The binder covers a surface formed mainly by two stretches of its target, a RelB/DinJ family addiction module antitoxin from Eggerthellaceae. One is an extended loop with exposed backbone and a mix of nonpolar and charged side chains. The other runs from the end of one helix, through a short loop, into the next helix.

Target sequence: MTAKTANISLEVDSGIKRRAMAVLEAKGMTLSGAIRRMVTLGMLEHRIPFEVTRDPVFAGTGMADCVAERYGIEKSSSPRTGVVTGIVVKMTPEFKREMRSYCKEMCITPNALVHLFLGQVAFELRVPFDD

Starting minibinder, 73 residues: MSEELKRIIALGEAEVRKELPQKKNFKVRANKTGTTFSARPKGSPSDYEIYMVLQYHPETETFTSAEINPENQ

Predicted structure:
Amino acid sequence: MTAKTANISLEVDSGIKRRAMAVLEAKGMTLSGAIRRMVTLGMLEHRIPFEVTRDPVFAGTGMADCVAERYGIEKSSSPRTGVVTGIVVKMTPEFKREMRSYCKEMCITPNALVHLFLGQVAFELRVPFDD
Amino acid sequence: MSEELKRIIALGEAEVRKELPQKKNFKVRANKTGTTFSARPKGSPSDYEIYMVLQYHPETETFTSAEINPENQ
């Protein structure tokens, strides 16, 4: 398959990255697939489709319990390690344009949106709109 | 821009000053519905650098917020 690829790159706390990726793995989701779903829902509802907060509380859902048990995560613990790591989110150029347009409507950037999303997933141990 | 939105933007600016006391030179922009706000450096291109994203909750008249890349202070 020879498809054009665009990306966004961001820095994020390494613990946030680890936990967010664990949740996505548990749901059989790719990072780009989860972001596509998030952006699509946000465009339909004309909002950020999750609550923006610095340290969201544990959601208490069955998926969050499964992730916590599988990975030995204490639910009250912060994912933050204080160590910064890079993440690259691959996408089509067309999707990147749509995402940029949506982010412009929201007065944010694609990088900020992805950073917020990963934080929400890592702290709540779930994908907010896919329960 | 409505006077209500201008008032809410001013409240958002106060929230940013409280949360990010080291950031002296920023502005806050809002989406059209006054629900999502961003704090960014004055004079920078709008698409790249954001210090903080905020949501306004009209039912409680409060903000929730998250800092973008807090290790970059």

Every structure and binding outcome described here comes from prediction, and none from measurement. At the start, the binder's second strand meets the target's Ile48 and Cys107, its third lies against the target's Val52, Ile108 and Leu116, and its fourth follows the target backbone at Val52 and Arg54. Each candidate is made from the best design so far and compared with it, and its replacements are carried forward only if it ranks higher.

Is S38V a neutral change as far as predicted binding goes? No, it is detrimental. In the binder's second strand, Ser38 forms a hydrogen bond to the backbone of the target's Cys107. Valine touches that residue but has no hydroxyl to bond with. The binder shifts toward the target's His46 and Arg47, while its Arg40 loses a bond to Cys107 and its Ile50 leaves the target's Ile108 and Thr109. The serine probably helps hold the binder in register.

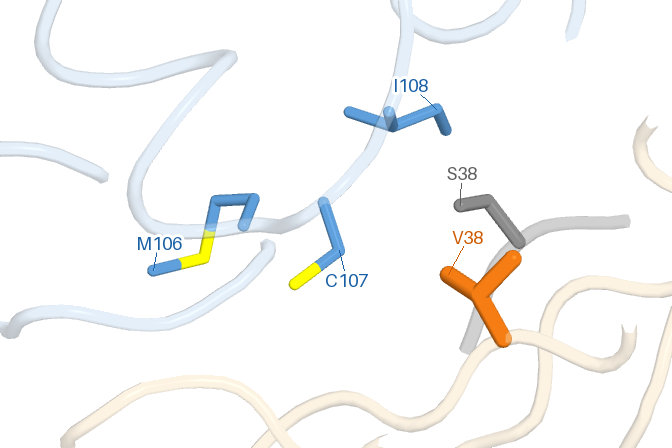
S38V is shown beside the target's Met106, Cys107 and Ile108, with the old side chain in gray, the new one in orange and target residues in blue. Dashes in these pictures mark polar contacts in a single prediction; the discussion ignores those that don't recur across predictions.

Does T36I bring about stronger binding than that of the best design so far? Yes, stronger binding is predicted. Both threonine and isoleucine at this second-strand position rest against the target's Ile48. Isoleucine is larger and wholly nonpolar, which likely suits that neighbor better. Elsewhere, the binder's Tyr48 gains contact with the target's Asn111, and its Gln55 loses a bond to the target backbone at Phe50. T36I is carried forward.

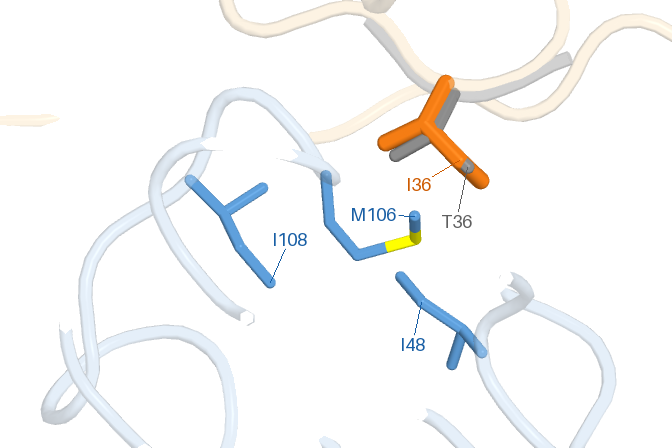
T36I is shown with the target's Ile48, Met106 and Ile108.

What is the expected affinity change for the F37L candidate? An increase. Neither phenylalanine nor leucine at this second-strand position keeps in contact with the target, so the contacts do not explain the gain. Neighboring side chains in a strand point opposite ways, and leucine may simply fit the binder's own interior better. F37L is kept alongside T36I.

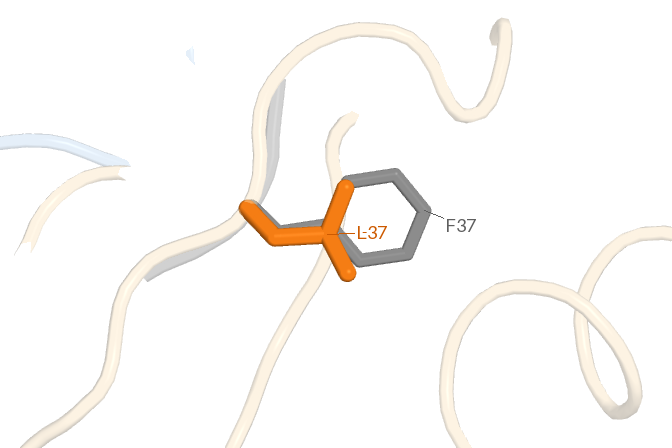
F37L is shown with no target residue near enough to be drawn.

After I50H, does the binder attach to the target better than before? No, it is predicted to attach less well. The binder's Ile50 sits in a loop against the target's Ile108 and Thr109. Histidine keeps those contacts and adds a hydrogen bond to the Thr109 backbone, while the binder's Ile68 loses touch with the target's His115. A flat, polar ring seems a poorer fit here than a branched hydrocarbon, even with the added bond.

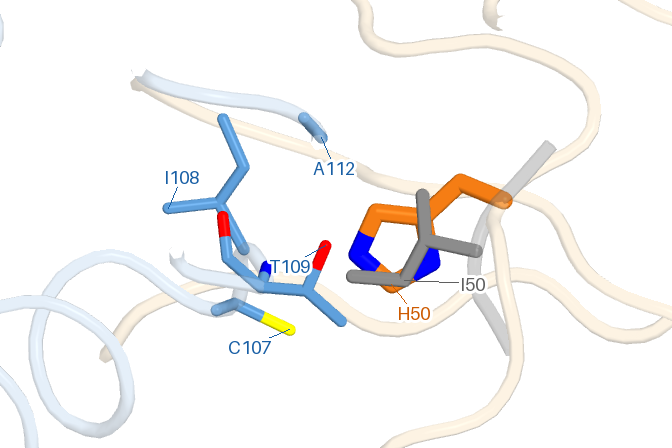
I50H is shown among the target's Cys107, Ile108, Thr109 and Ala112.

How would modelled binding shift if the binder took on E67D? It would probably not shift. Glu67, in the binder's fourth strand, forms a salt bridge with the target's Arg54, and the shorter aspartate does too. The long, flexible arginine can presumably absorb the difference in reach. Glutamate stays.

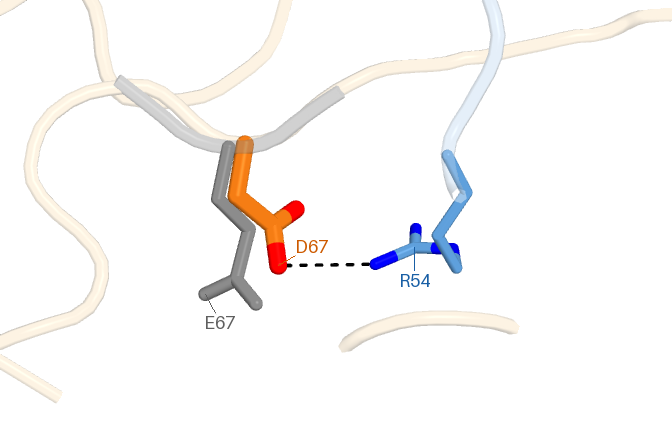
E67D is shown beside the target's Arg54.

Would the H57K candidate bind the target better or worse than the best design so far? Neither, as its predicted binding is about the same. His57, in the binder's third strand, leans on the target's Glu51, and lysine turns this into a salt bridge. The binder's tail gains hydrogen bonds to the target's His115 and Glu11, while its Gln55 loses packing against the target's Val52. The new charge pair may only repay the cost of displacing water, and it is not retained.

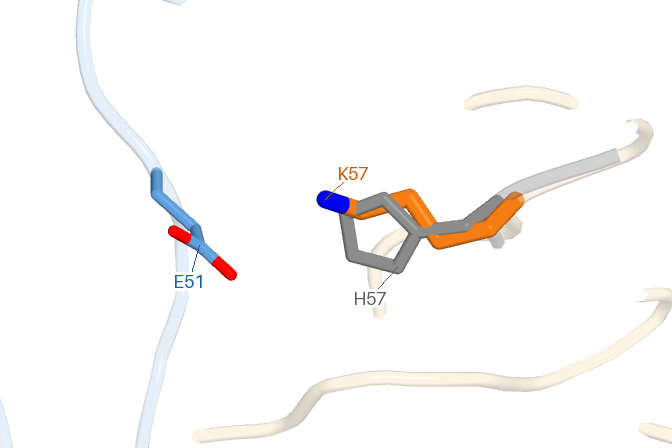
H57K is shown next to the target's Glu51.

Is E19A neutral for binding? Yes, it is computed to be neutral. Glu19 reaches from the binder's helix to form a salt bridge with the target's Arg54. Alanine gives this up, and the binder's Arg29 also loses contact with the target's Cys107. The bridge appears dispensable, perhaps because the binder's Glu67 already pairs with the same arginine.

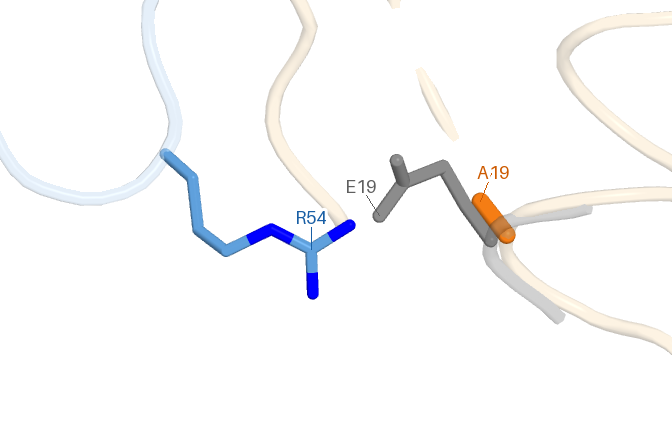
E19A is shown with the target's Arg54.

Do I50Q and Q73K together bring about stronger binding? No, predicted binding weakens greatly. Glutamine at binder position 50 hydrogen-bonds to the target's Thr109 but no longer lies against Ile108. The binder's Ser38 also loses its bond to the target's Cys107, and its Val53 parts from the target's Leu116. The binder's last residue only grazes the target, at Asp13 before and Val84 after. Lost nonpolar contact at position 50 is the likelier cause, given the histidine result, but neither replacement is tested alone.

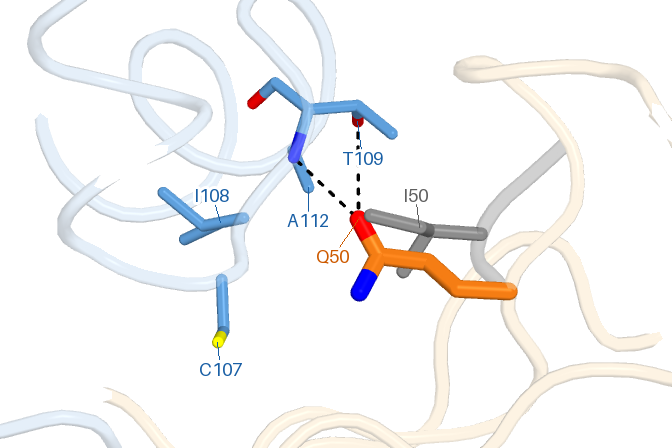
I50Q is shown with the target's Cys107, Ile108, Thr109 and Ala112.

What affinity change is expected from S46D with Y48G? An increase. In this binder loop, Asp46 brushes the target's Thr109 where serine made no lasting contact, and position 48 only skims Thr109 as either tyrosine or glycine. The clearer gains lie elsewhere: the binder's Arg40 bonds to the target backbone at Cys107, its Asn69 backbone bonds to the target's His115, and its Glu71 meets the target's Val84. A more pliable loop may let the binder settle better, though neither replacement can be credited separately. Both are carried forward.

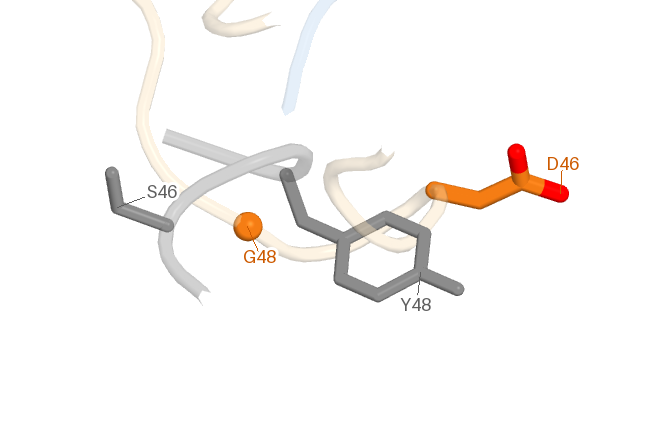
S46D and Y48G are shown with no target residue close enough to be drawn.

With N72I, does the binder attach better than before? No, it is predicted to attach about as before. Asn72, in the binder's tail, hydrogen-bonds to the target's Glu11, whereas isoleucine lies against Glu11 and Val84. The binder's Glu71 meanwhile leaves Val84 and forms a salt bridge with the target's Arg80. These exchanges appear to cancel, and asparagine stays.

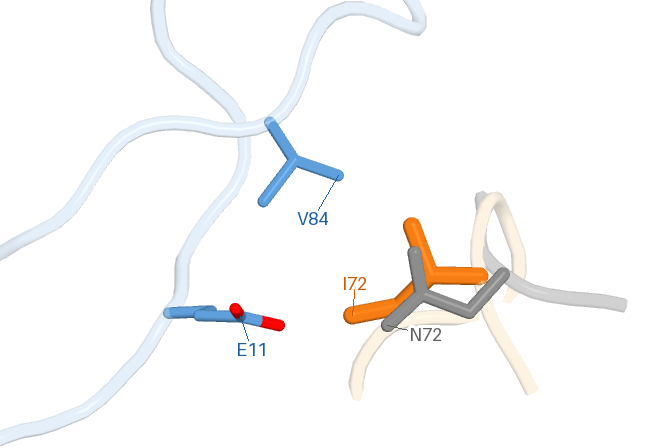
N72I is shown with the target's Glu11 and Val84.

How would predicted binding shift if the binder took on H57K now that it carries S46D and Y48G? It would probably not shift. The binder's His57 makes only glancing contact with the target's Glu51 here, and lysine again forms a salt bridge, while the binder's Arg29 slips off the target's Cys107. The same outcome in both settings suggests that this charge pair adds little.

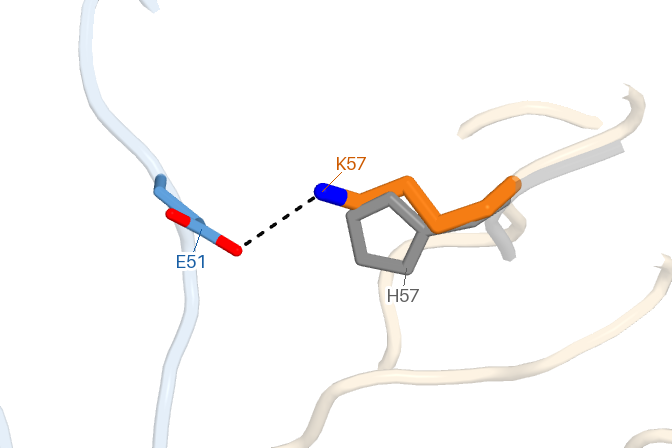
H57K is shown beside the target's Glu51.

Would a candidate with S65W and N69F bind better or worse than the best design so far? Neither, according to the prediction. Tryptophan keeps the backbone hydrogen bond between the binder's fourth strand and the target's Arg54, and also lies against that arginine. In the tail, phenylalanine trades hydrogen bonds with the target's Glu11 and His115 for packing against its Val12, Val84 and His115. The binder's Pro70 gains contact, but its Glu19, Thr64 and Ile68 each lose some, so the added bulk may displace as much as it contributes.

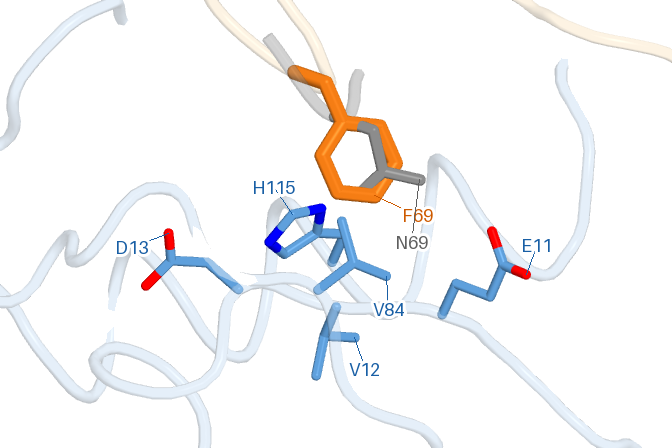
N69F is shown among the target's Glu11, Val12, Asp13, Val84 and His115.

Is E67D with N72H a neutral change for binding? Yes, the pair is predicted to be neutral. Aspartate again preserves the salt bridge with the target's Arg54. Histidine drops the bond that the binder's Asn72 made to the target's Glu11, and the binder's Asn69 loses its bonds to the target's Glu11 and His115. These polar tail contacts therefore seem to contribute little.

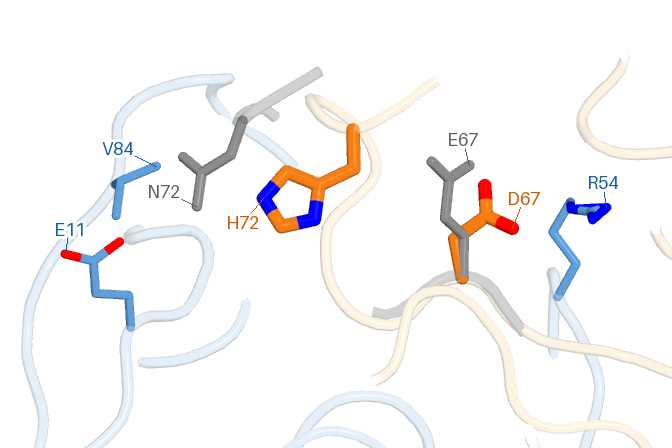
E67D and N72H are shown with the target's Glu11, Arg54 and Val84.

Does E71K bring about stronger binding than that of the best design so far? No, computed binding roughly matches it. The binder's Glu71 touches the target's Gly82 and Val84 and bonds to the backbone of its Asp13, but sits close to that residue's negative charge. Lysine makes no lasting contact, and the binder's Asn72 loses its bond to the target's Glu11. Relief from repulsion may offset the losses, or the tail may simply matter little.

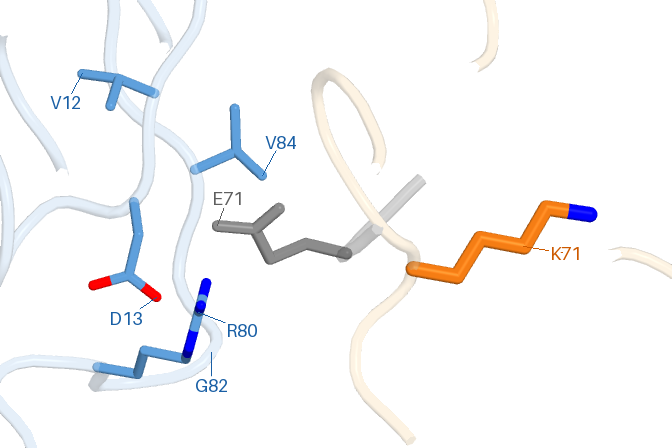
E71K is shown with the target's Val12, Asp13, Arg80, Gly82 and Val84.

What is the expected affinity change for V53L? A decrease. Val53, in the binder's third strand, nestles among the target's Val52, Ile108 and Leu116. Leucine is just as nonpolar, yet it loses Leu116, and the binder's Arg29, Asn31 and Ile50 lose contact with the target's Cys107, Met106 and Thr109, respectively. Despite some new contact through the binder's Ser38 and Asn72, the longer side chain probably fits poorly enough to unsettle its surroundings.

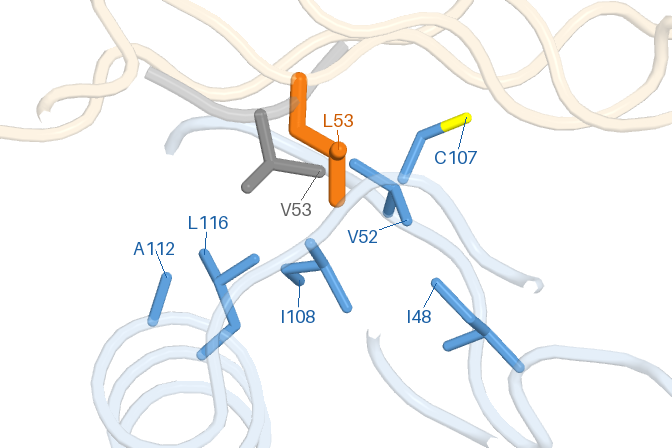
V53L is shown among the target's Ile48, Val52, Cys107, Ile108, Ala112 and Leu116.

After I50A, does the binder attach better than before? No, it is predicted to attach far less well. Alanine's methyl group no longer reaches the target's Ile108 and Thr109. The binder's Arg29 and Arg40 also let go of the target's Cys107, and its Val53 loses the target's Val52. The binder's Glu49 picks up contact with Thr109, evidently without making up the loss. Isoleucine appears to anchor this loop and support the contacts around it.

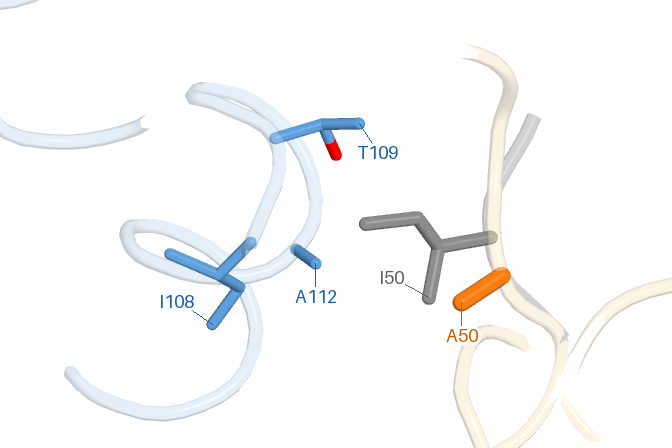
I50A is shown with the target's Ile108, Thr109 and Ala112.

How would modelled binding shift with E19D? It would probably stay where it is. Aspartate in the binder's helix keeps the salt bridge that glutamate makes with the target's Arg54. Since alanine is tolerated here too, neither the length nor the charge of this side chain seems to matter much.

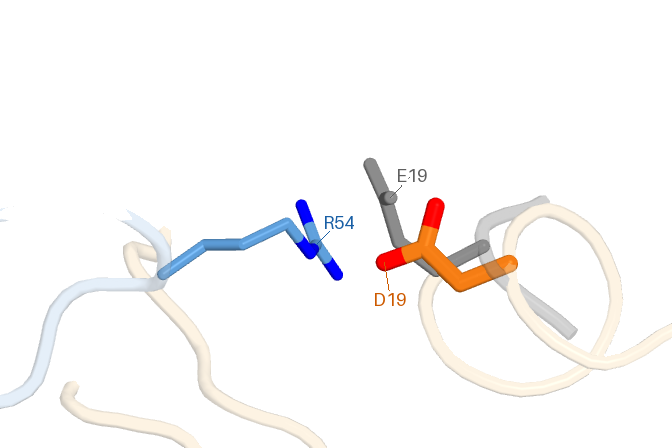
E19D is shown next to the target's Arg54.

Would the M52Y candidate bind better or worse than the best design so far? Neither, with about the same binding expected. Met52, in the binder's third strand, scarcely reaches the target's Arg54, whereas tyrosine hydrogen-bonds to it. The binder's Arg29 and Arg40 lose their contacts with the target's Cys107, however, and its Ile50 trades the target's Thr109 for Ala112. The gains and losses plausibly balance, and methionine stays.

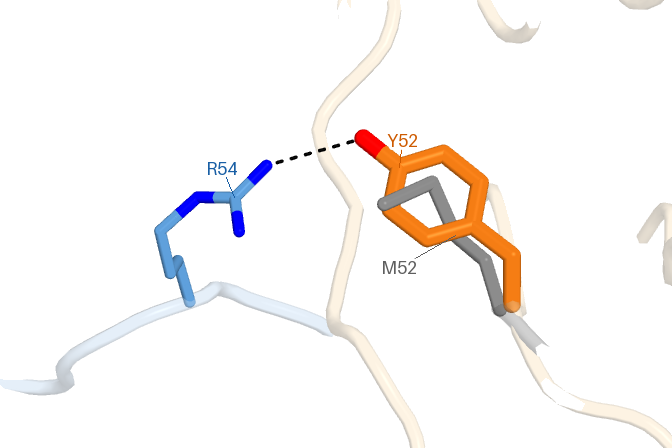
M52Y is shown beside the target's Arg54.

The best design overall carries T36I, F37L, S46D and Y48G. It is predicted to bind far better than the starting design, and its interface is modelled with confidence.

Final sequence: MSEELKRIIALGEAEVRKELPQKKNFKVRANKTGTILSARPKGSPDDGEIYMVLQYHPETETFTSAEINPENQ

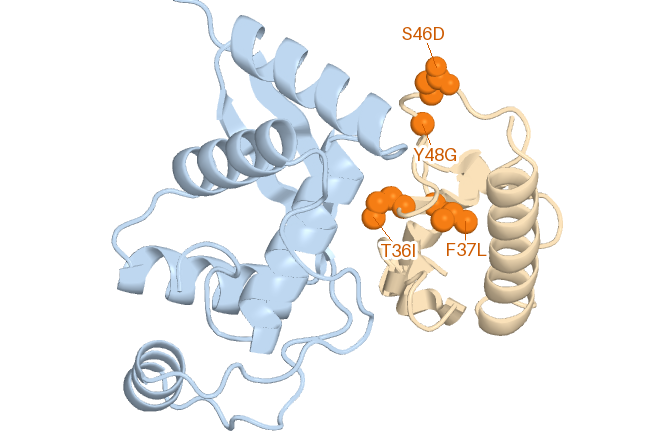
The whole final complex is shown with the target in pale blue, the binder in pale orange and the side chains that differ from the start as orange spheres.

The predictions favor a binder that meets this target's nonpolar residues with closely fitting, beta-branched side chains: Ile36 against the target's Ile48, Ile50 against its Ile108 and Thr109, and Val53 among its Val52, Ile108 and Leu116. Around these, the best design hydrogen-bonds to exposed target backbone, using binder Ser38 and Arg40 at Cys107, binder Gln55 and Thr64 at Val52, and the backbone of binder position 65 at Arg54. Leucine at binder position 37, and Asp46 together with Gly48, are also favored, probably through the binder's own shape.

The predictions disfavor shrinking binder position 50 or making it polar, lengthening Val53 to leucine, and exchanging the small hydroxyl-bearing Ser38 for valine. They are largely indifferent to the replacements tried in the binder's tail and opposite the target's Glu51 and Arg54, where an added salt bridge or hydrogen bond brings no expected gain. What they favor above all is a snug nonpolar center with the neighboring bonds to the target backbone left intact.